Interviewer: The target is an ABM domain-containing protein from Myxococcus, possibly one domain of it: MAVMVMVKLRSQSEYDAVARELVRRGVTSTALLSHVSAATDEGFLVVDIWPSRQAWEQFVSSKLEPCMKAVPGIARPEVRIFEAYNVGWPGRMAEAEEQPQAH

The starting binder is an antibody Fv: VH: EVQLQQSGPELEKPGASVKISCKASGYTNNYYYINWVKQSNGKSLEWIGNIDFDDGETSYNQKFKGRATLTVDKSSSTAYMQLKSLTSEDSAVYYCARDSWLLYEMRYWGQGTTLTVSS VL: DIQMTQSPASLSASVGETVTITCRASKNIGNFVAWYQQKQGKSPQLLVYNANLLYEGVPSRFSGSGSGTQFSLKINSLQPEDFGSYYCQHYSENSYTFGGGTKLEIK

In silico complex, binder last:
Amino acid sequence: MAVMVMVKLRSQSEYDAVARELVRRGVTSTALLSHVSAATDEGFLVVDIWPSRQAWEQFVSSKLEPCMKAVPGIARPEVRIFEAYNVGWPGRMAEAEEQPQAH
Amino acid sequence: EVQLQQSGPELEKPGASVKISCKASGYTNNYYYINWVKQSNGKSLEWIGNIDFDDGETSYNQKFKGRATLTVDKSSSTAYMQLKSLTSEDSAVYYCARDSWLLYEMRYWGQGTTLTVSS
Amino acid sequence: DIQMTQSPASLSASVGETVTITCRASKNIGNFVAWYQQKQGKSPQLLVYNANLLYEGVPSRFSGSGSGTQFSLKINSLQPEDFGSYYCQHYSENSYTFGGGTKLEIK
Repeated sequence: MAVMVMVKLRSQSEYDAVARELVRRGVTSTALLSHVSAATDEGFLVVDIWPSRQAWEQFVSSKLEPCMKAVPGIARPEVRIFEAYNVGWPGRMAEAEEQPQAH
Repeated sequence: EVQLQQSGPELEKPGASVKISCKASGYTNNYYYINWVKQSNGKSLEWIGNIDFDDGETSYNQKFKGRATLTVDKSSSTAYMQLKSLTSEDSAVYYCARDSWLLYEMRYWGQGTTLTVSS
Repeated sequence: DIQMTQSPASLSASVGETVTITCRASKNIGNFVAWYQQKQGKSPQLLVYNANLLYEGVPSRFSGSGSGTQFSLKINSLQPEDFGSYYCQHYSENSYTFGGGTKLEIK
């Protein structure tokens, strides 16, 4: 079952630093279905769609945690996970958004 | 397979200190917290604090600040909790429990260490 | 500080019955709730996280619900192995708070 994962970082600069570390380590997300990020009133929000909890947790333990912990001064982020009720893809994944550039 | 093995039962006198260990095994990285939880009278659970196993950063429940000290030894994959100035109210079972840096729920628990403080 | 008020403190039920345990948070905590089961003489075990996500290997007769300040754990069709104590737990901002626990006893 697909999941929506929400990660709240303190700032865009934290997001960018994590993104640079992922690139530096050659990390690409082959399981990620969607990645969206935006500044909000409460920090920098990332919203991912993963095909399963297991796919996301595997990415976390093997890639994301090591990358984030390598960023100096990184704060422990707030993470929320929800089972997806409906996932819609008008124009269906022609973009590399679920690919490495989208962070 | 993640496993947490705690040190054995402790018997102490009021005013003494105790140090309880929690050895972690069965994982691929050090990006997790070891949490310490007190269970009194076999029922109520209280969070004491946690320690980031990677960098040693600690957070404490205000109730235990100044009396509890959390440390890690990365070379032996062991976390420690020291509790000083013991009273009979510290008689309890103490658990270590692991979350991960991005996942906050405590998924893995040690078997518990019984502390008895009596005169 | 956030308090978790869990009820009931004890509950007697028969095998095959359905029971519900509740937790109320002293302020809005979103879905940052976990539920644990503790059998006599054992350490707690995770059942539910993020209020309604079942941990791997937990039987589907367990379910969690709620958000904000009101949360529930439901156990459908109780089995003999379900008797024991249950705890809700809030987590956020370097703090963890457990509910007072519910002892679920046979009959």

Where do they meet?

Designer: All structures and binding outcomes here are computed, not measured. Numbering runs sequentially along each chain.

The site spans a helical stretch of the target from R53 to K69, a loop from I74 to P77, and a strand from E78 to E83. Heavy-chain W101 and L102, in CDR-H3, sit between helix and loop, around target M68 and P77. Heavy-chain aspartates in CDR-H2 pair with target K69, while the light chain covers the strand and target R53.

Interviewer: With that design as the baseline, what does light-chain L53D do?

Designer: Predicted affinity decreases sharply. This CDR-L2 leucine lies against target R53, I81 and E83. The aspartate variant yields no reliable model of the complex, so its contacts are unknown. A short, charged side chain may be a poor substitute for leucine's nonpolar surface.

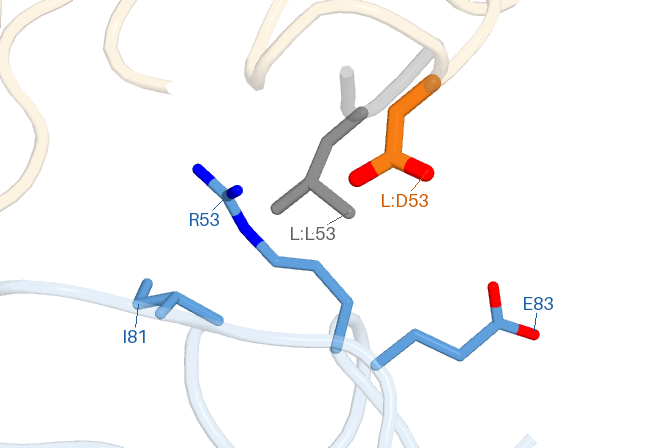
Light-chain L53D, with the old side chain in gray, the new one in orange, and target R53, I81 and E83 in blue. In every panel, a dashed line is a polar contact in that particular model; some don't hold up in repeat predictions, and the text doesn't count them.

Interviewer: What about heavy-chain W101F?

Designer: It is predicted to bind far better, and becomes the baseline. Phenylalanine keeps the backbone hydrogen bonds to target E65 and R76 and the packing against M68, K69 and the I74 to P77 loop. It also rests against target E65, although light-chain N50 loses its hydrogen bond to the target I81 backbone. The smaller ring probably fits more comfortably between helix and loop.

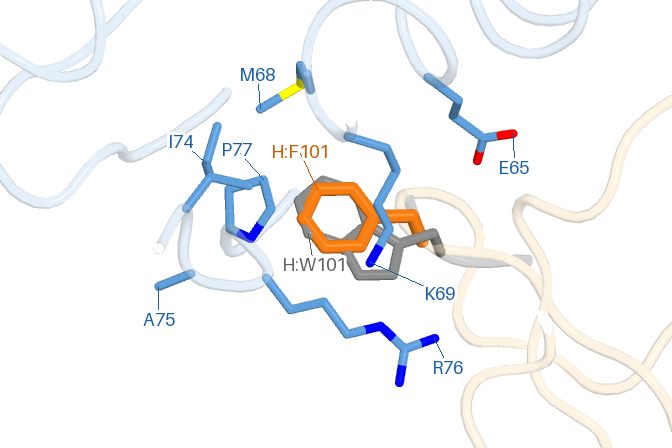
Heavy-chain W101F among target E65, M68, K69 and I74 to P77.

Interviewer: And heavy-chain L103M, in the same CDR?

Designer: Predicted affinity increases, so this edit is carried forward too. In the baseline, leucine touches target V60. Methionine reaches both V60 and E57, and heavy-chain Y104 gains a hydrogen bond to the target R76 backbone. A longer, flexible side chain may follow the helix surface more closely.

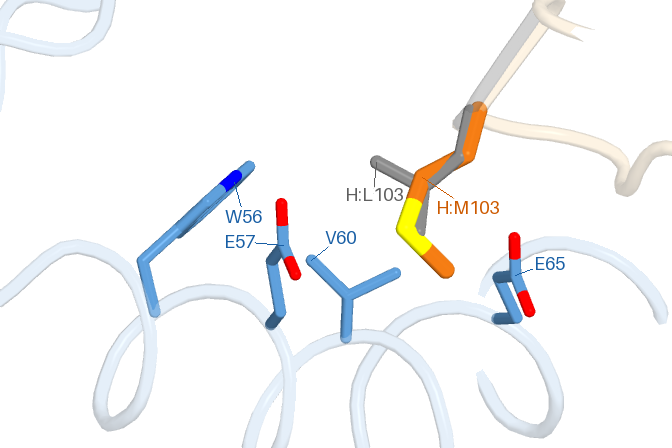
Heavy-chain L103M beside target W56, E57, V60 and E65.

Interviewer: How does light-chain G30Y fare?

Designer: It is predicted to be tolerated, with binding essentially unchanged, and the baseline stays. Glycine at this CDR-L1 position has no lasting contact with the target, whereas tyrosine leans on target R80. An added contact need not bring a net gain.

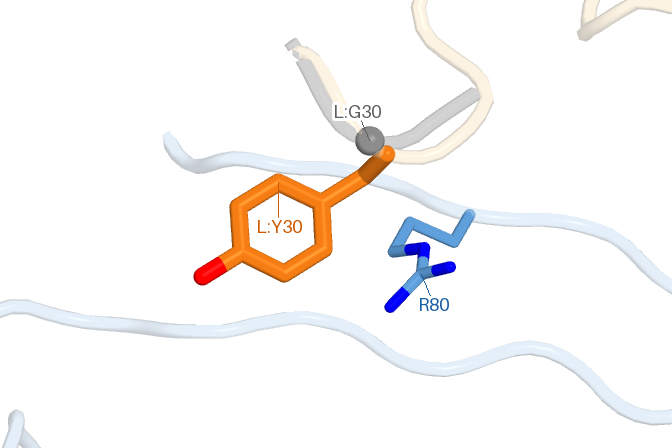
Light-chain G30Y next to target R80.

Interviewer: What happens with heavy-chain D52G/light-chain Y49T?

Designer: The pair is predicted to be severely damaging. Glycine removes a CDR-H2 salt bridge to target K69, and heavy-chain D54 stops packing against that lysine. In the light-chain framework, threonine keeps a hydrogen bond to target R53 but loses tyrosine's packing there and its hydrogen bond to target E57. Heavy-chain R107 also ends up near the like-charged target R53. Either edit, or both, could be responsible.

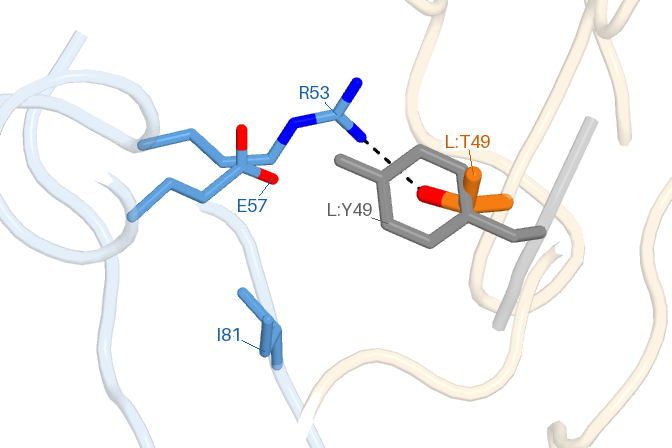
Light-chain Y49T with target R53, E57 and I81.

Interviewer: What does heavy-chain L102G do?

Designer: It is predicted to impair binding greatly. Leucine nestles among target V60, L64, E65, M68, P77 and V79, a mostly hydrophobic patch, while its backbone hydrogen-bonds to E65. The glycine variant cannot be placed on the target with confidence, but removing the side chain presumably leaves that patch unfilled.

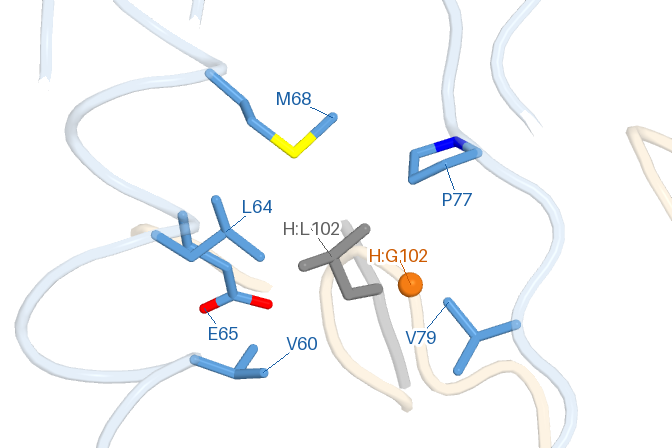
Heavy-chain L102G amid target V60, L64, E65, M68, P77 and V79.

Interviewer: And heavy-chain F101Y?

Designer: Predicted affinity decreases steeply. Tyrosine adds a hydrogen bond to the target A75 backbone but loses contact with I74. Nearby, heavy-chain M103 comes away from target V60, and heavy-chain Y104 loses its bond to the target R76 backbone. The only chemical difference is a hydroxyl, which suggests that extra length or polarity at the ring's tip unsettles CDR-H3.

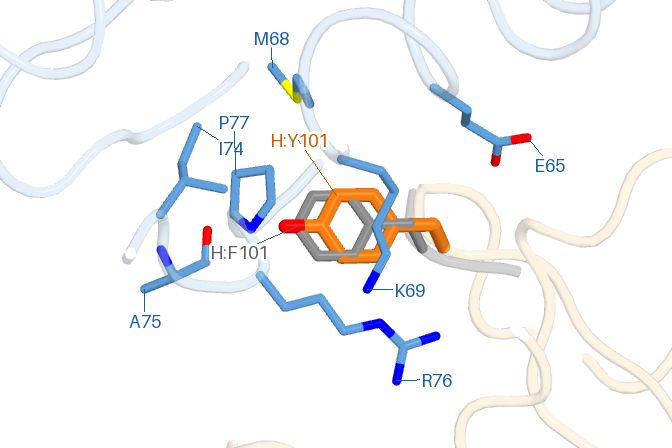
Heavy-chain F101Y with target E65, M68, K69 and I74 to P77.

Interviewer: How about heavy-chain Y33Q/light-chain L54D?

Designer: This variant is predicted to bind worse. Glutamine in CDR-H1 still lies against target R76, and aspartate in CDR-L2 keeps the backbone hydrogen bond to target R53. The contacts neither explain the decrease nor show which edit causes it.

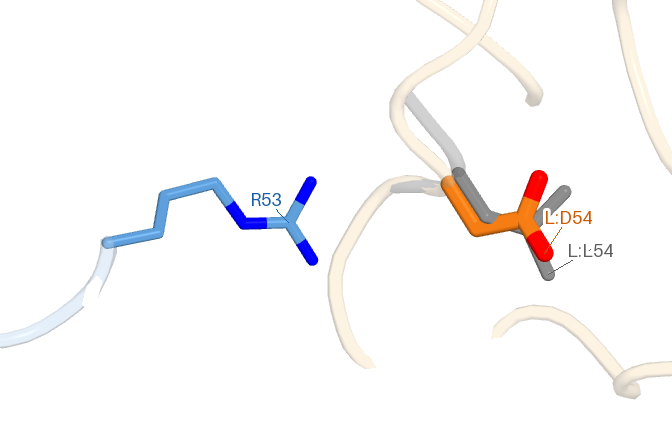
Light-chain L54D beside target R53.

Interviewer: What comes of heavy-chain F101Y/light-chain F32N?

Designer: Predicted affinity decreases. Tyrosine again loses target I74, now hydrogen-bonding to the backbone of A75 and R76, and heavy-chain Y104 again loses its bond to that arginine's backbone. In CDR-L1, phenylalanine rests on target E78 and R80, while asparagine only grazes the strand. Light-chain N31 gains a hydrogen bond to the target I81 backbone, and light-chain E93 meets target R76. The decrease is smaller than with F101Y alone, so F32N may partly compensate, but neither edit is kept.

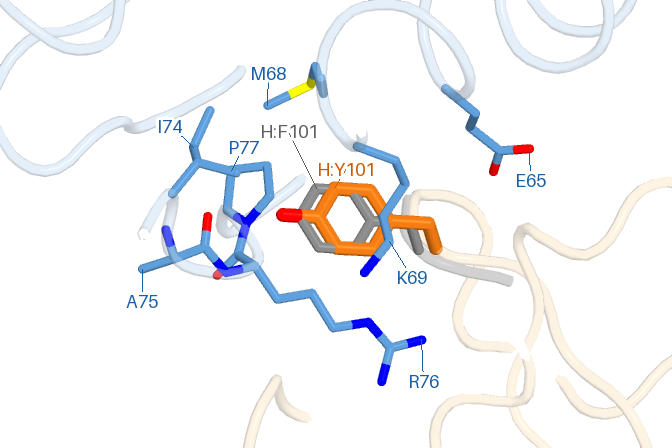
Heavy-chain F101Y in the paired variant, with target E65, M68, K69 and I74 to P77.

Interviewer: What about heavy-chain R107Y?

Designer: It is predicted to be highly damaging. This CDR-H3 arginine forms a salt bridge with target E57, whereas tyrosine finds no stable contact. Hydrogen bonds also disappear between heavy-chain Y104 and target R76, light-chain Y49 and target E57, and light-chain L54 and target R53. The charge pair may help position both chains.

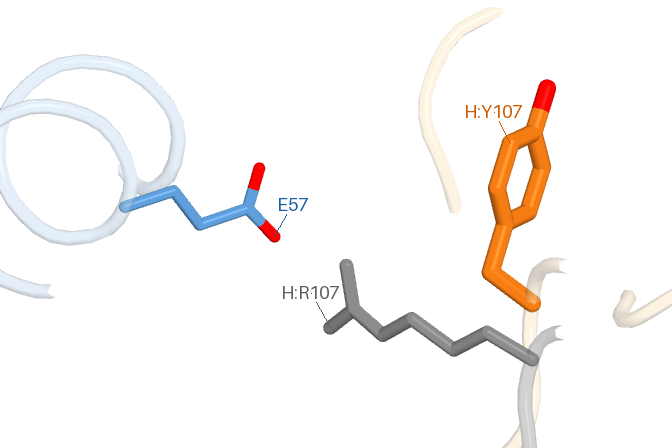
Heavy-chain R107Y near target E57.

Interviewer: And heavy-chain F101W, restoring the starting residue?

Designer: The variant is predicted to bind far worse. Tryptophan touches the same target residues as phenylalanine, but its neighbours lose contacts: heavy-chain L102 with target V79, heavy-chain Y104 with the target R76 backbone, and light-chain Y49 its packing against target R53. The bulkier ring seems to fit at their expense.

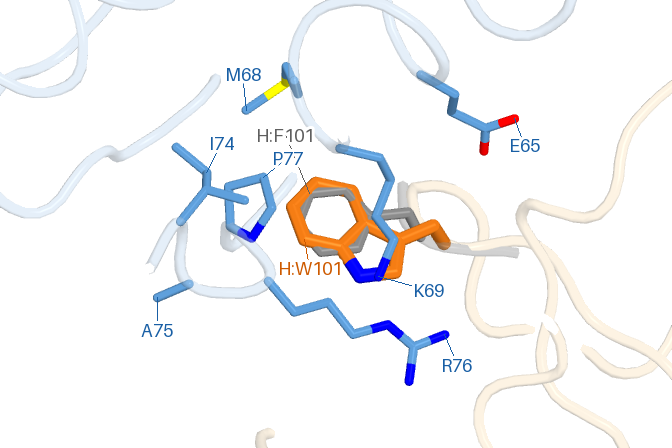
Heavy-chain F101W among target E65, M68, K69 and I74 to P77.

Interviewer: How does heavy-chain D99A/light-chain F32L fare?

Designer: The pair is predicted to be advantageous, and both edits join the baseline. Alanine in CDR-H3 gives up the salt bridge to target R76 and hardly reaches it, and light-chain Y96 loses its hydrogen bond to the same arginine. Leucine keeps the packing against target E78 and R80, while light-chain N31 gains a hydrogen bond to the target I81 backbone.

That bond also appears in the variant containing F32N, so a smaller residue may let CDR-L1 settle against the strand. A salt bridge can also be worth little once the cost of stripping water from its charges is paid. Neither edit appears alone, so neither can take the credit.

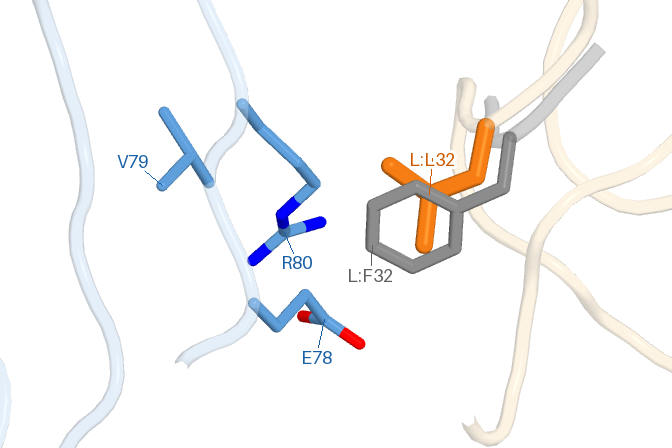
Light-chain F32L against target E78, V79 and R80.

Interviewer: What does heavy-chain L102I do on this baseline?

Designer: It is predicted to impair binding. Isoleucine contacts the same hydrophobic patch and keeps the backbone hydrogen bond to target E65. The only loss is the packing of light-chain Y49 against target R53, so the contacts explain little. Branching closer to the backbone may suit the patch less well.

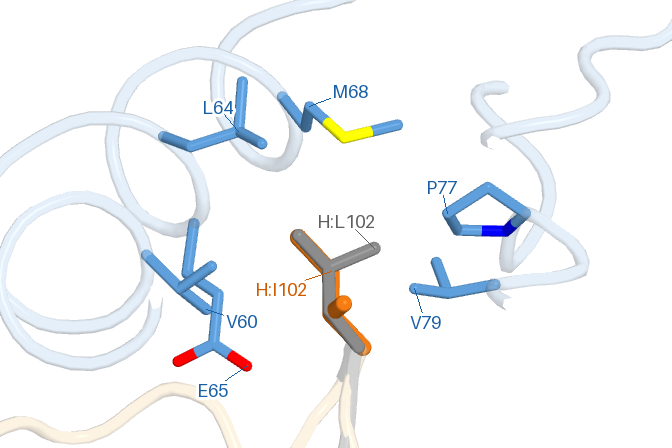
Heavy-chain L102I amid target V60, L64, E65, M68, P77 and V79.

Interviewer: And heavy-chain F101W in this setting?

Designer: Predicted affinity decreases here too. Tryptophan adds contact with target A75, and heavy-chain M103 trades target E57 for I81. Heavy-chain L102 again loses target V79, which supports the idea that the larger ring displaces its neighbour.

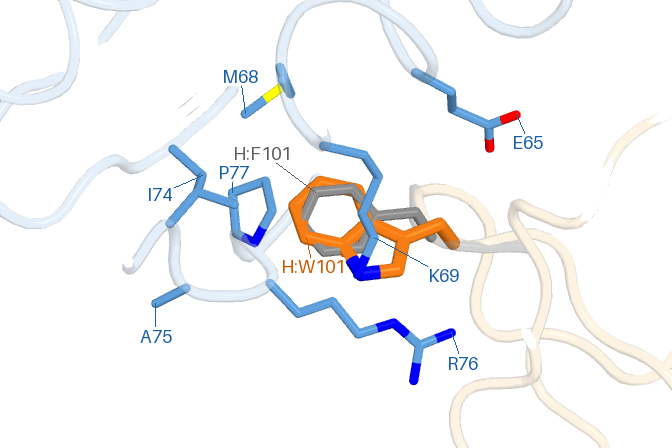
Heavy-chain F101W with target E65, M68, K69 and I74 to P77.

Interviewer: What happens with heavy-chain S100D?

Designer: That edit is predicted to be damaging. This CDR-H3 serine hydrogen-bonds to target E65. Aspartate keeps the backbone bond to target R76, but replaces the bond to E65 with a negative charge close to that glutamate. Repulsion and the lost hydrogen bond are the likely costs.

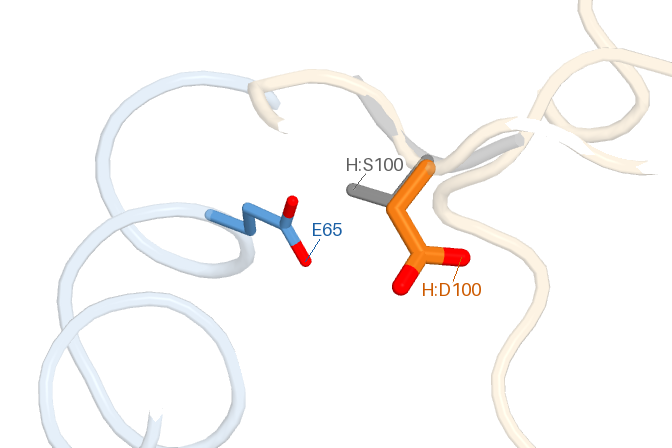
Heavy-chain S100D next to target E65.

Interviewer: What about light-chain L53D on the current baseline?

Designer: It is predicted to bind worse. This time aspartate is modelled against target R53, forming a salt bridge, but leucine's contacts with target I81 and E83 are gone. Light-chain L32 also comes away from target R80. The new charge pair apparently does not repay the lost packing.

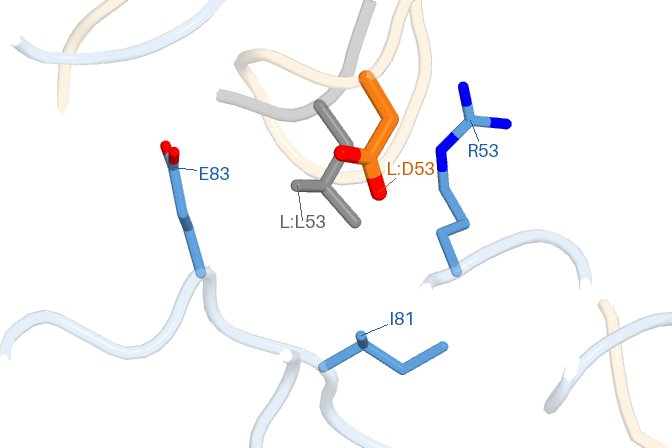
Light-chain L53D beside target R53, I81 and E83.

Interviewer: Which design comes out best overall?

Designer: The one with heavy-chain D99A/W101F/L103M and light-chain F32L. It is predicted to bind far better than the start, and its interface is modelled with confidence. Its sequence is: VH: EVQLQQSGPELEKPGASVKISCKASGYTNNYYYINWVKQSNGKSLEWIGNIDFDDGETSYNQKFKGRATLTVDKSSSTAYMQLKSLTSEDSAVYYCARASFLMYEMRYWGQGTTLTVSS VL: DIQMTQSPASLSASVGETVTITCRASKNIGNLVAWYQQKQGKSPQLLVYNANLLYEGVPSRFSGSGSGTQFSLKINSLQPEDFGSYYCQHYSENSYTFGGGTKLEIK

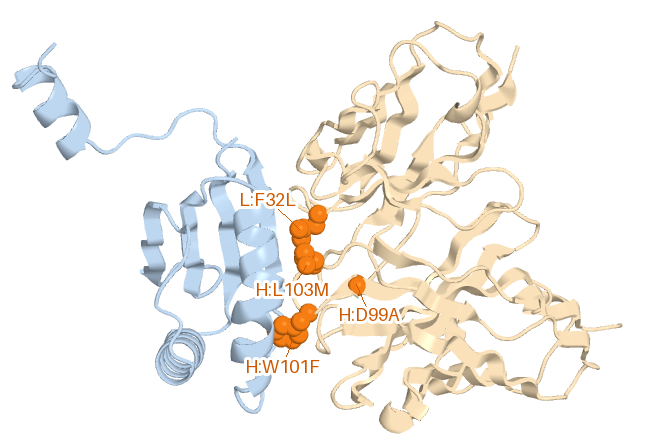
The whole final complex, with the target in pale blue, the binder in pale orange, and side chains that differ from the start as orange spheres.

Interviewer: So what does this target want from a binder?

Designer: The predictions favor a closely fitted hydrophobic centre in CDR-H3: phenylalanine at heavy-chain 101 between the target's helix and loop, leucine at 102 on the patch around target L64 and M68, and methionine at heavy-chain 103 along the helix.

Around it, they favor keeping polar partners: heavy-chain S100 for target E65, heavy-chain Y104 for the target loop's backbone, and heavy-chain R107 for target E57. The best design also retains the CDR-H2 aspartates at target K69 and light-chain Y49 at target R53, though their separate contributions are unresolved. Along the strand, leucine is favored at light-chain 53, and leucine at light-chain 32 together with alanine at heavy-chain 99.

They argue against tryptophan or tyrosine at heavy-chain 101, glycine or isoleucine at 102, tyrosine at 107, and aspartate at heavy-chain 100 or light-chain 53. In these models, a new hydrogen bond or salt bridge tends not to pay when it costs well-fitted nonpolar packing.